Editing a minibinder against a nuclear transport factor 2 family protein

A phenylalanine sitting in a loop, directly followed by a pair of arginines, was the most distinctive residue of the target site. The target was a nuclear transport factor 2 family protein from Micromonosporaceae, possibly a single domain of it, and the binder was a 63-residue minibinder. All structures here were generated by a model, and every effect on binding was predicted by scoring them rather than measured.

Target sequence: MTSDVGAQADKAYGLYLGGLRDGQWQGFHEVLADEVDLVWPYPPSAGHYTGADGRQKLMVFLDQFGDEGNRIVESEVLLRVIDGDRVIFEDHGKGTLFRRPYEGRHCIIFVMSDGRVAGFHEYTARVA

Starting binder sequence: NLDDDEGFSLPYKGKKFTTSKEALAYLREVAKEKGLEEQVDAAIEEYGTTAADFLRFMLVMLQ

This is the structural model for those sequences.
Amino acid sequence: MTSDVGAQADKAYGLYLGGLRDGQWQGFHEVLADEVDLVWPYPPSAGHYTGADGRQKLMVFLDQFGDEGNRIVESEVLLRVIDGDRVIFEDHGKGTLFRRPYEGRHCIIFVMSDGRVAGFHEYTARVA
Amino acid sequence: NLDDDEGFSLPYKGKKFTTSKEALAYLREVAKEKGLEEQVDAAIEEYGTTAADFLRFMLVMLQ
């Protein structure tokens, strides 16, 4: 059962990276639990959101990266750590935001519950 | 782009803007009402733009 958490998080992370790459977020929405504990790092709405509101906020926030000016097309995983129901991915992403070059480091914690993402905590630092 | 003022529509809750300048002014009003002016300023600085696509993003993020 614990080993399934890593595989389930890998699937969710792959869907997340796919959304960053092509702006198509439906696949990732489908692996979210009904309630999501969300830590969102991006202004102007950086904050902590819980419950059904956390799920809704994450979907709305990510849908905004469906705009053609927002594409993170390269992602290199630097670290993957499994701790119980939490799987941590550190990555280095490159692409565009609002049609401008973007390069950043991200630490994303997936909290897994019954094969779905019940927590999504992102922390970020822009490197260029 | 603050100079983009023709044929432009930036829908937000059914509201439309004719220019990015008009949309930015409204964004600053919303930020003031919500006490989020610093967060909006930080976002403008972080993303380095006030073009229409960014302003739509900002207005949705503040809902």
């Amino acid at each position: 059962m614990t080993s399934d958490v890593g595989a389930q998080a890998d699937k969710a992370y792959g869907l997340y990276l796919g959304g960053l790459r092509d702006g198509q977020w439906q696949g990732f929405h489908e692996v979210l639990a009904d309630e999501v504990d969300l830590v969102w790092p991006y202004p102007p709405s950086a904050g902590h959101y819980t419950g059904a509101d956390g799920r809704q906020k994450l979907m709305v926030f990510l849908d905004q990266f469906g705009d053609e000016g927002n594409r993170i097309v390269e992602s290199e995983v630097l670290l993957r750590v499994i701790d119980g129901d939490r799987v941590i991915f550190e990555d280095h992403g490159k692409g565009t935001l609002f049609r401008r070059p973007y390069e950043g480091r991200h630490c994303i914690i997936f909290v897994m519950s019954d094969g779905r993402v019940a927590g999504f905590h992102e922390y970020t630092a822009r490197v260029a | 782009n603050l100079d983009d003022d023709e044929g432009f529509s930036l829908p937000y809750k059914g509201k439309k803007f004719t220019t990015s300048k008009e949309a930015l002014a409204y964004l600053r009003e919303v930020a003031k009402e919500k006490g989020l002016e610093e967060q909006v300023d930080a976002a403008i600085e972080e993303y380095g733009t006030t073009a229409a696509d960014f302003l739509r993003f900002m207005l949705v993020m503040l809902q």

That phenylalanine, the target's Phe98, was surrounded by the binder's Tyr47, Thr49, Phe54 and Phe57. Another target loop presented Pro43 and Pro44, which met the binder's second and third helices. The third helix also lay along a target helix bearing Phe61, Gln64 and Phe65. Each round edited the best design so far and was compared with it.

Round 1 tried R56K, in the binder's third helix, and the prediction was essentially unchanged. Neither arginine nor lysine made a lasting contact with the target, so this swap of positive side chains had little to act on. The starting design was kept.

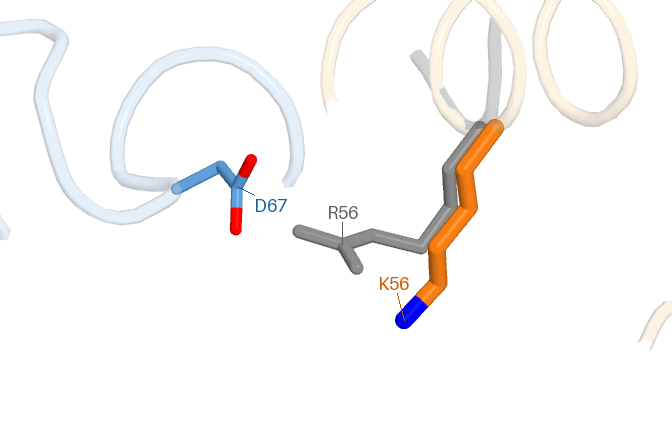
R56K near the target's Asp67, with the old side chain gray, the new one orange and target residues blue. These views use one predicted model apiece and draw its polar contacts as dashes; the text follows the consensus of the predictions, so the two can differ.

Round 2 tried D53P, which came out ahead in the prediction. The binder's Asp53 had formed a salt bridge with the target's Arg99, and proline rested against that arginine instead. The binder's Glu6 took over the salt bridge, while its Arg56 came into contact with the target's Glu68. Proline often suits the start of a helix, and may have steadied the third helix here. D53P was carried forward.

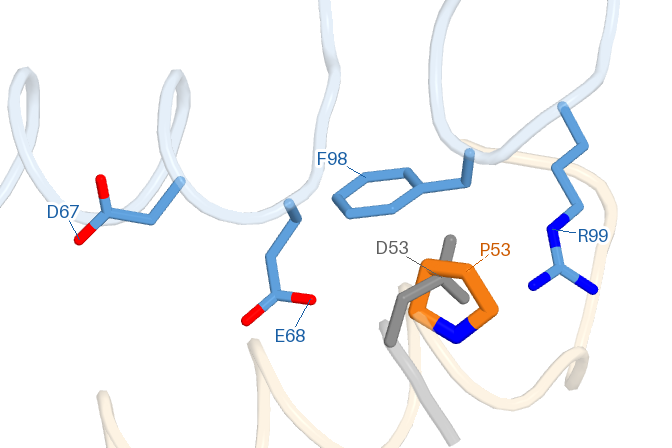
D53P with the target's Asp67, Glu68, Phe98 and Arg99.

In round 3, R56Q was inferior by the score. The binder's Arg56 now lay against the target's Glu68 and formed a salt bridge with it, which neutral glutamine cannot do. The variant could not be placed confidently on the target, so the lost charge was only a likely explanation. Arginine stayed.

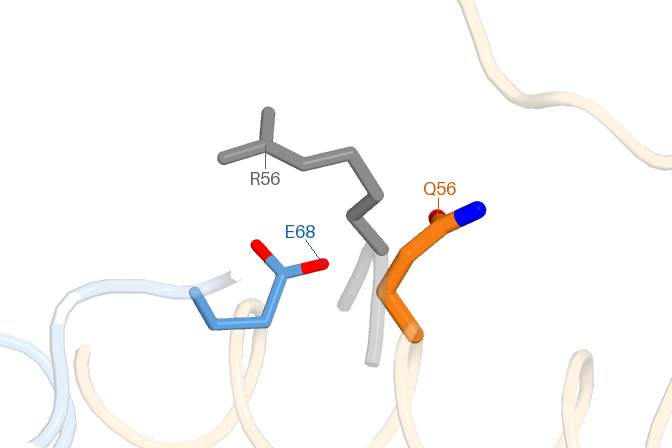
R56Q laid onto the earlier pose, beside the target's Glu68.

Round 4 tested E6M, in a loop near the binder's N-terminus, and it came out behind in the prediction. Methionine lacks the negative charge with which Glu6 had paired with the target's Arg99. That may have mattered, though the model gave no reliable pose to check. The edit was dropped.

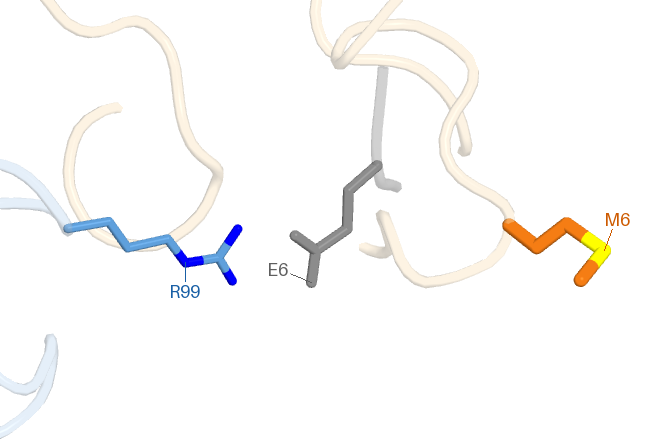
E6M laid onto the earlier pose, beside the target's Arg99.

F54Y, in round 5, was far inferior by the score and was discarded. The binder's Phe54, in the third helix, had packed against the target's Phe98, and the variant's placement was uncertain. Tyrosine adds only a hydroxyl, but that group needs room and a hydrogen-bond partner, which this greasy spot may not have offered.

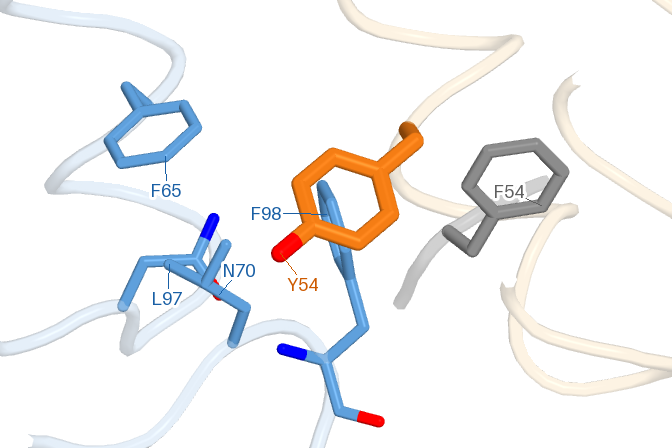
F54Y laid onto the earlier pose, with the target's Phe65, Asn70, Leu97 and Phe98.

Round 6 brought A43M, which fell behind in the prediction. The binder's Ala43, in the second helix, had sat against the target's Pro43. No trustworthy pose emerged with methionine, perhaps because the longer side chain crowded a close approach. Alanine was retained.

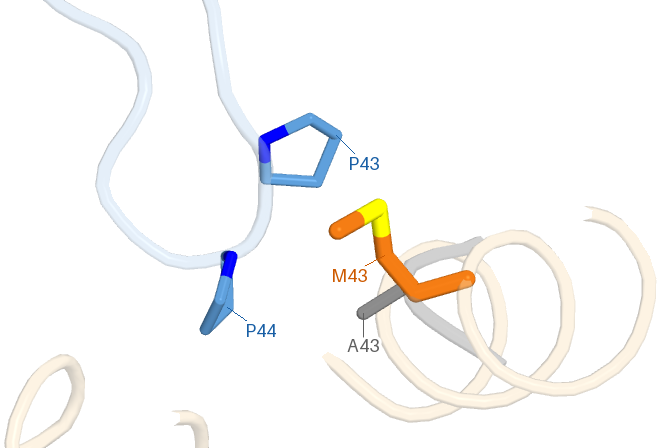
A43M with the target's Pro43 and Pro44.

Round 7 combined Y47H, G48S and P53L, and the result was far inferior by the score. The binder's Tyr47 had covered the target's Leu97 and Phe98 and hydrogen-bonded to the backbone of its Pro43. The binder's Gly48 had made a backbone hydrogen bond to the target's Arg100, and Pro53 had touched the target's Arg99. With all these changed and no dependable pose, the blame could not be divided. None was kept.

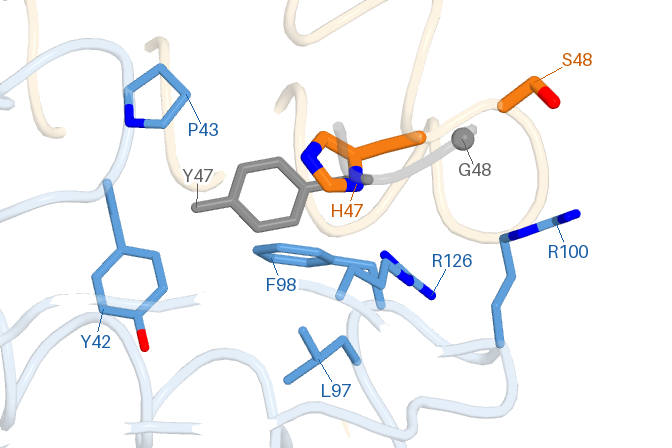
Y47H and G48S laid onto the earlier pose, with the target's Pro43, Leu97, Phe98 and Arg100.

In round 8, R56F, V60N and L62S together came out far behind in the prediction. These third-helix positions had met the target's Glu68, Gln64 and Pro44, respectively. The set removed a positive charge and made two hydrophobic side chains polar, and the model could not settle on a pose. Any of the edits might have contributed, and all were rejected.

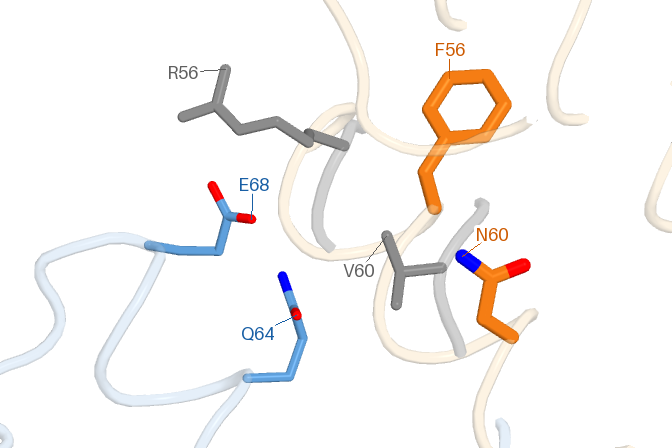
R56F and V60N laid onto the earlier pose, with the target's Gln64 and Glu68.

Round 9 tried Y47D, which proved inferior by the score. Aspartate is short and charged, and seemed a poor substitute for a ring that had reached from the target's Pro43 backbone to its Leu97 and Phe98. Its own contacts could not be read, since the pose was unreliable. Tyrosine remained.

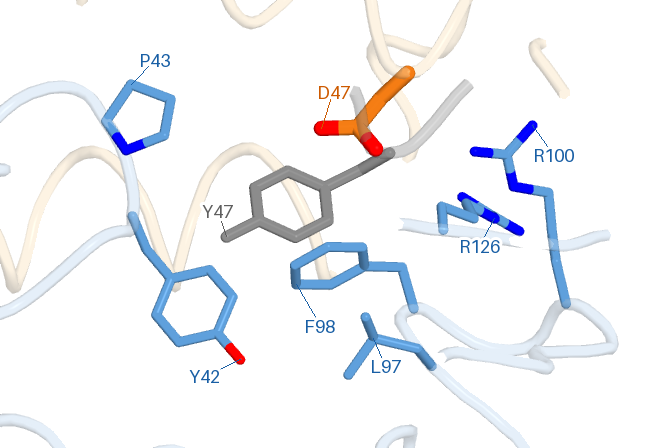
Y47D with the target's Pro43, Leu97, Phe98 and Arg100.

Round 10 tried A51N, which proved far superior by the score. The binder's Ala51, in the loop before the third helix, had made no stable contact. Asparagine hydrogen-bonded to the backbone of the target's Phe98. Loops often leave backbone groups available for such bonds, and this one probably secured a residue whose ring the binder already surrounded. A51N joined D53P in the best design so far.

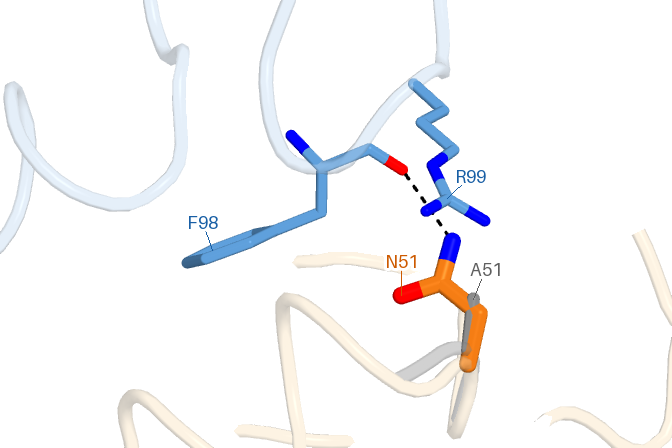
A51N with the target's Phe98 and Arg99.

Round 11 combined N1M, F54P and L62V, and the variant finished far behind in the prediction. The binder's Pro54 still met the target's Phe98 and Val62 still met the target's Pro44, though with smaller side chains, while position 1 lost a faint contact with the target's Arg99. The binder's Ala43 gained the target's Pro44, but Glu6, Glu46 and Thr49 lost their respective contacts with the target's Arg99, Pro43 and Arg100. A second consecutive proline may have distorted the helix, but it was not tested alone. The set was dropped.

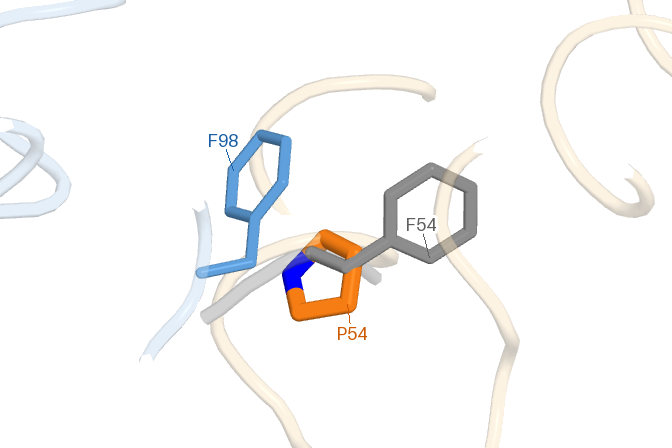
F54P beside the target's Phe98.

Round 12 returned to R56K, and the score stayed about level. Lysine preserved both the packing and the salt bridge with the target's Glu68, although the binder's Phe57 lost touch with that residue. Set beside the glutamine result, this suggested that positive charge mattered more than which side chain carried it. The best design so far kept arginine.

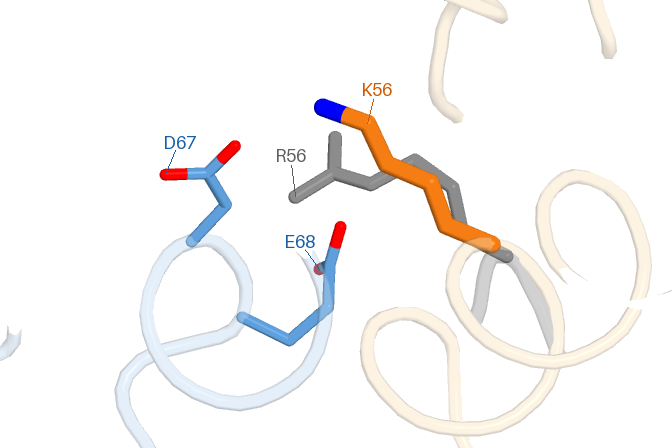
R56K with the target's Asp67 and Glu68.

With Y47Q, round 13 came out far behind in the prediction. The binder's Tyr47 had by then packed against the target's Pro43, Phe65, Leu97 and Phe98, besides bonding to the Pro43 backbone. Glutamine made only a backbone hydrogen bond to the target's Arg100. The binder's Ala43 and Glu46 also left the target's Pro43, and the Glu6 salt bridge disappeared. New contacts from the binder's Val40 and Pro53 evidently did not compensate. The ring appeared to tie the target's two loops together, and it was kept.

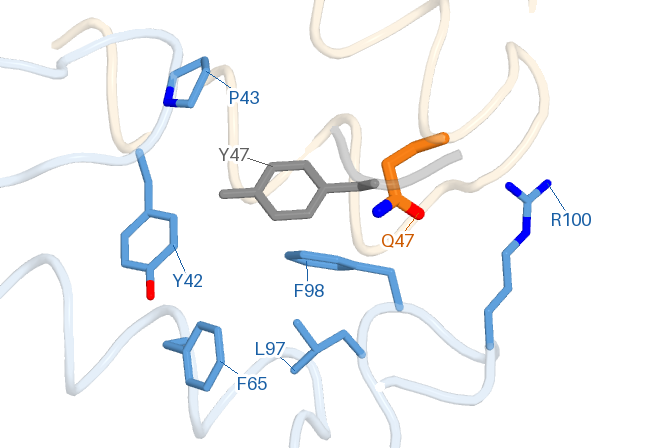
Y47Q with the target's Pro43, Phe65, Leu97, Phe98 and Arg100.

Round 14 combined D3N, E46Y and M61I, and the variant was superior by the score. The binder's Tyr46, in the second helix, kept glutamate's contact with the target's Pro43 and its backbone hydrogen bond to the target's Arg126, and added packing against the target's Tyr42 and Arg126. The binder's Ile61 stayed on the target's Pro44 and Phe61, trading Gln64 for the target's Val60. The binder's Phe57 gained the target's Phe61 and left its Glu68, while Asn3 only grazed the target's Arg99. Broader hydrophobic packing plausibly helped, but no single edit could be credited. All were carried forward.

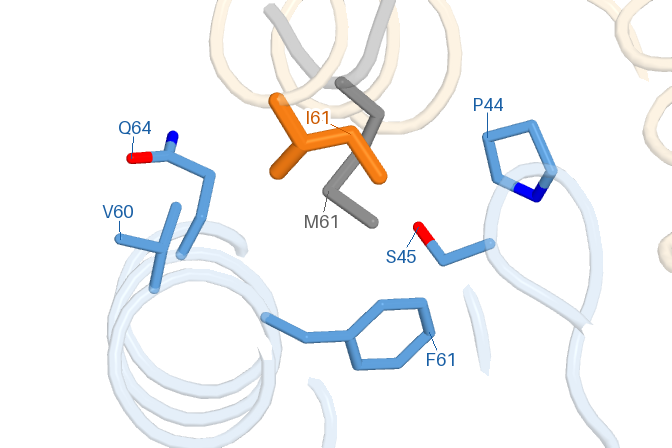
M61I with the target's Pro44, Ser45, Val60, Phe61 and Gln64.

In round 15, Y12F left the prediction about where it was and was not adopted. Neither ring at this binder loop position held on to the target. The salt bridge from the binder's Glu6 to the target's Arg99 vanished without evident cost, a caution against explaining E6M by that bridge alone.

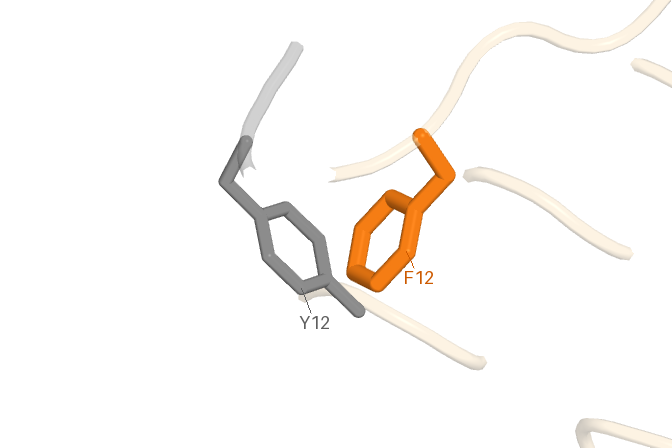
Y12F with the old binder laid onto the new pose and no target residue close enough to draw.

Round 16 tested E38K, which scored about the same. This position in the binder's second helix had no steady target contact with either charge, which probably explained the indifference. Glutamate stayed.

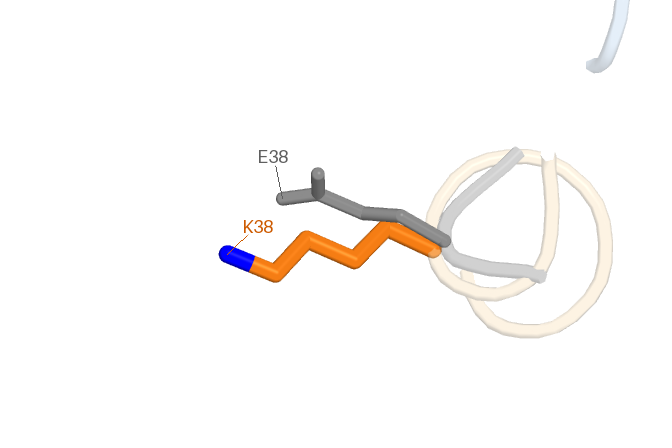
E38K, with no target residue close enough to draw.

Round 17 grouped D4S, K13E and E38K, and the prediction hardly moved. None of these binder positions, in loops and the second helix, engaged the target before or after. The best design so far was unchanged.

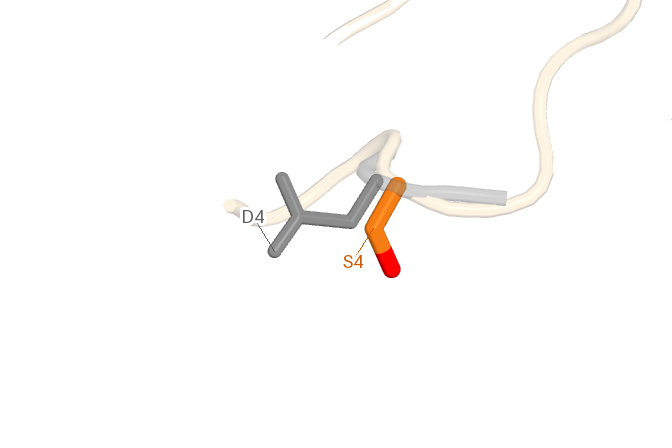
D4S, with no target residue close enough to draw.

Round 18 grouped E6K, A43I and Y47W, which were far inferior by the score. The binder's Lys6 lost the salt bridge to the target's Arg99. Yet Ile43 reached the target's Pro44 as well as Pro43, and Trp47 kept much of tyrosine's role while adding the target's Tyr42 and Phe65. Their neighbors seemed to pay: the binder's Gln39 left the target's Pro44, and Tyr46 lost the target's Tyr42 and its backbone bond to Arg126. Crowding, charge reversal or both could have been responsible, and the edits were rejected.

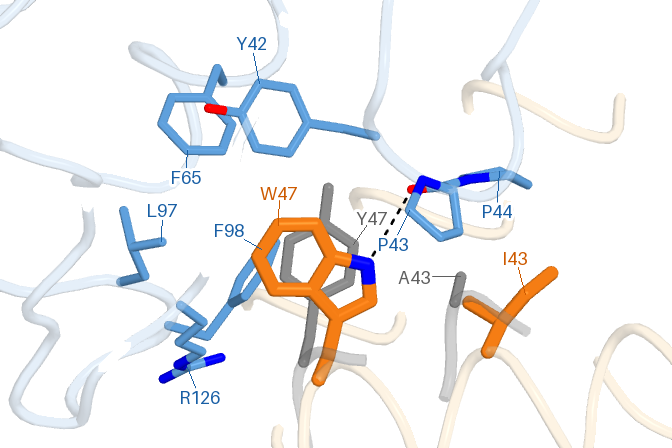
Y47W and A43I with the target's Tyr42, Pro43, Pro44, Leu97, Phe98 and Arg126.

The overall best was the design from round 14, carrying D3N, E46Y, A51N, D53P and M61I. It came out far ahead of the start in the prediction, with a confidently modelled interface.

Final binder sequence: NLNDDEGFSLPYKGKKFTTSKEALAYLREVAKEKGLEEQVDAAIEYYGTTNAPFLRFMLVILQ

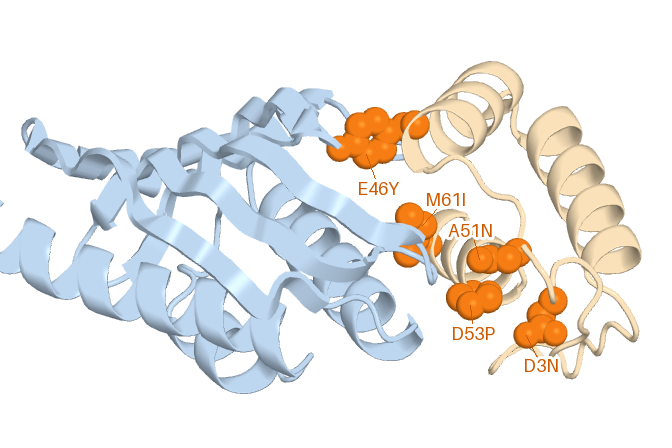
The final complex, with the target pale blue, the binder pale orange and side chains that differ from the start as orange spheres.

The predictions favored a binder that enclosed the target's Phe98 with aromatic rings, using tyrosine at binder position 47 and phenylalanine at 54 and 57, and that bonded to its backbone through asparagine at 51. They favored proline at binder position 53 beside the target's Arg99, and arginine or lysine at 56 facing the target's Glu68. Glutamate at binder position 6 was preferred, although its salt bridge seemed dispensable. Tyrosine at 46 and isoleucine at 61, favored only as part of a set, extended the binder's packing around the target's proline loop, where its Met58 and Leu62 also sat.

The predictions argued against replacing the binder's Tyr47 with a nonaromatic polar side chain, adding a hydroxyl at 54, enlarging Ala43 or neutralizing position 56. Edits to binder positions away from the target made little predicted difference.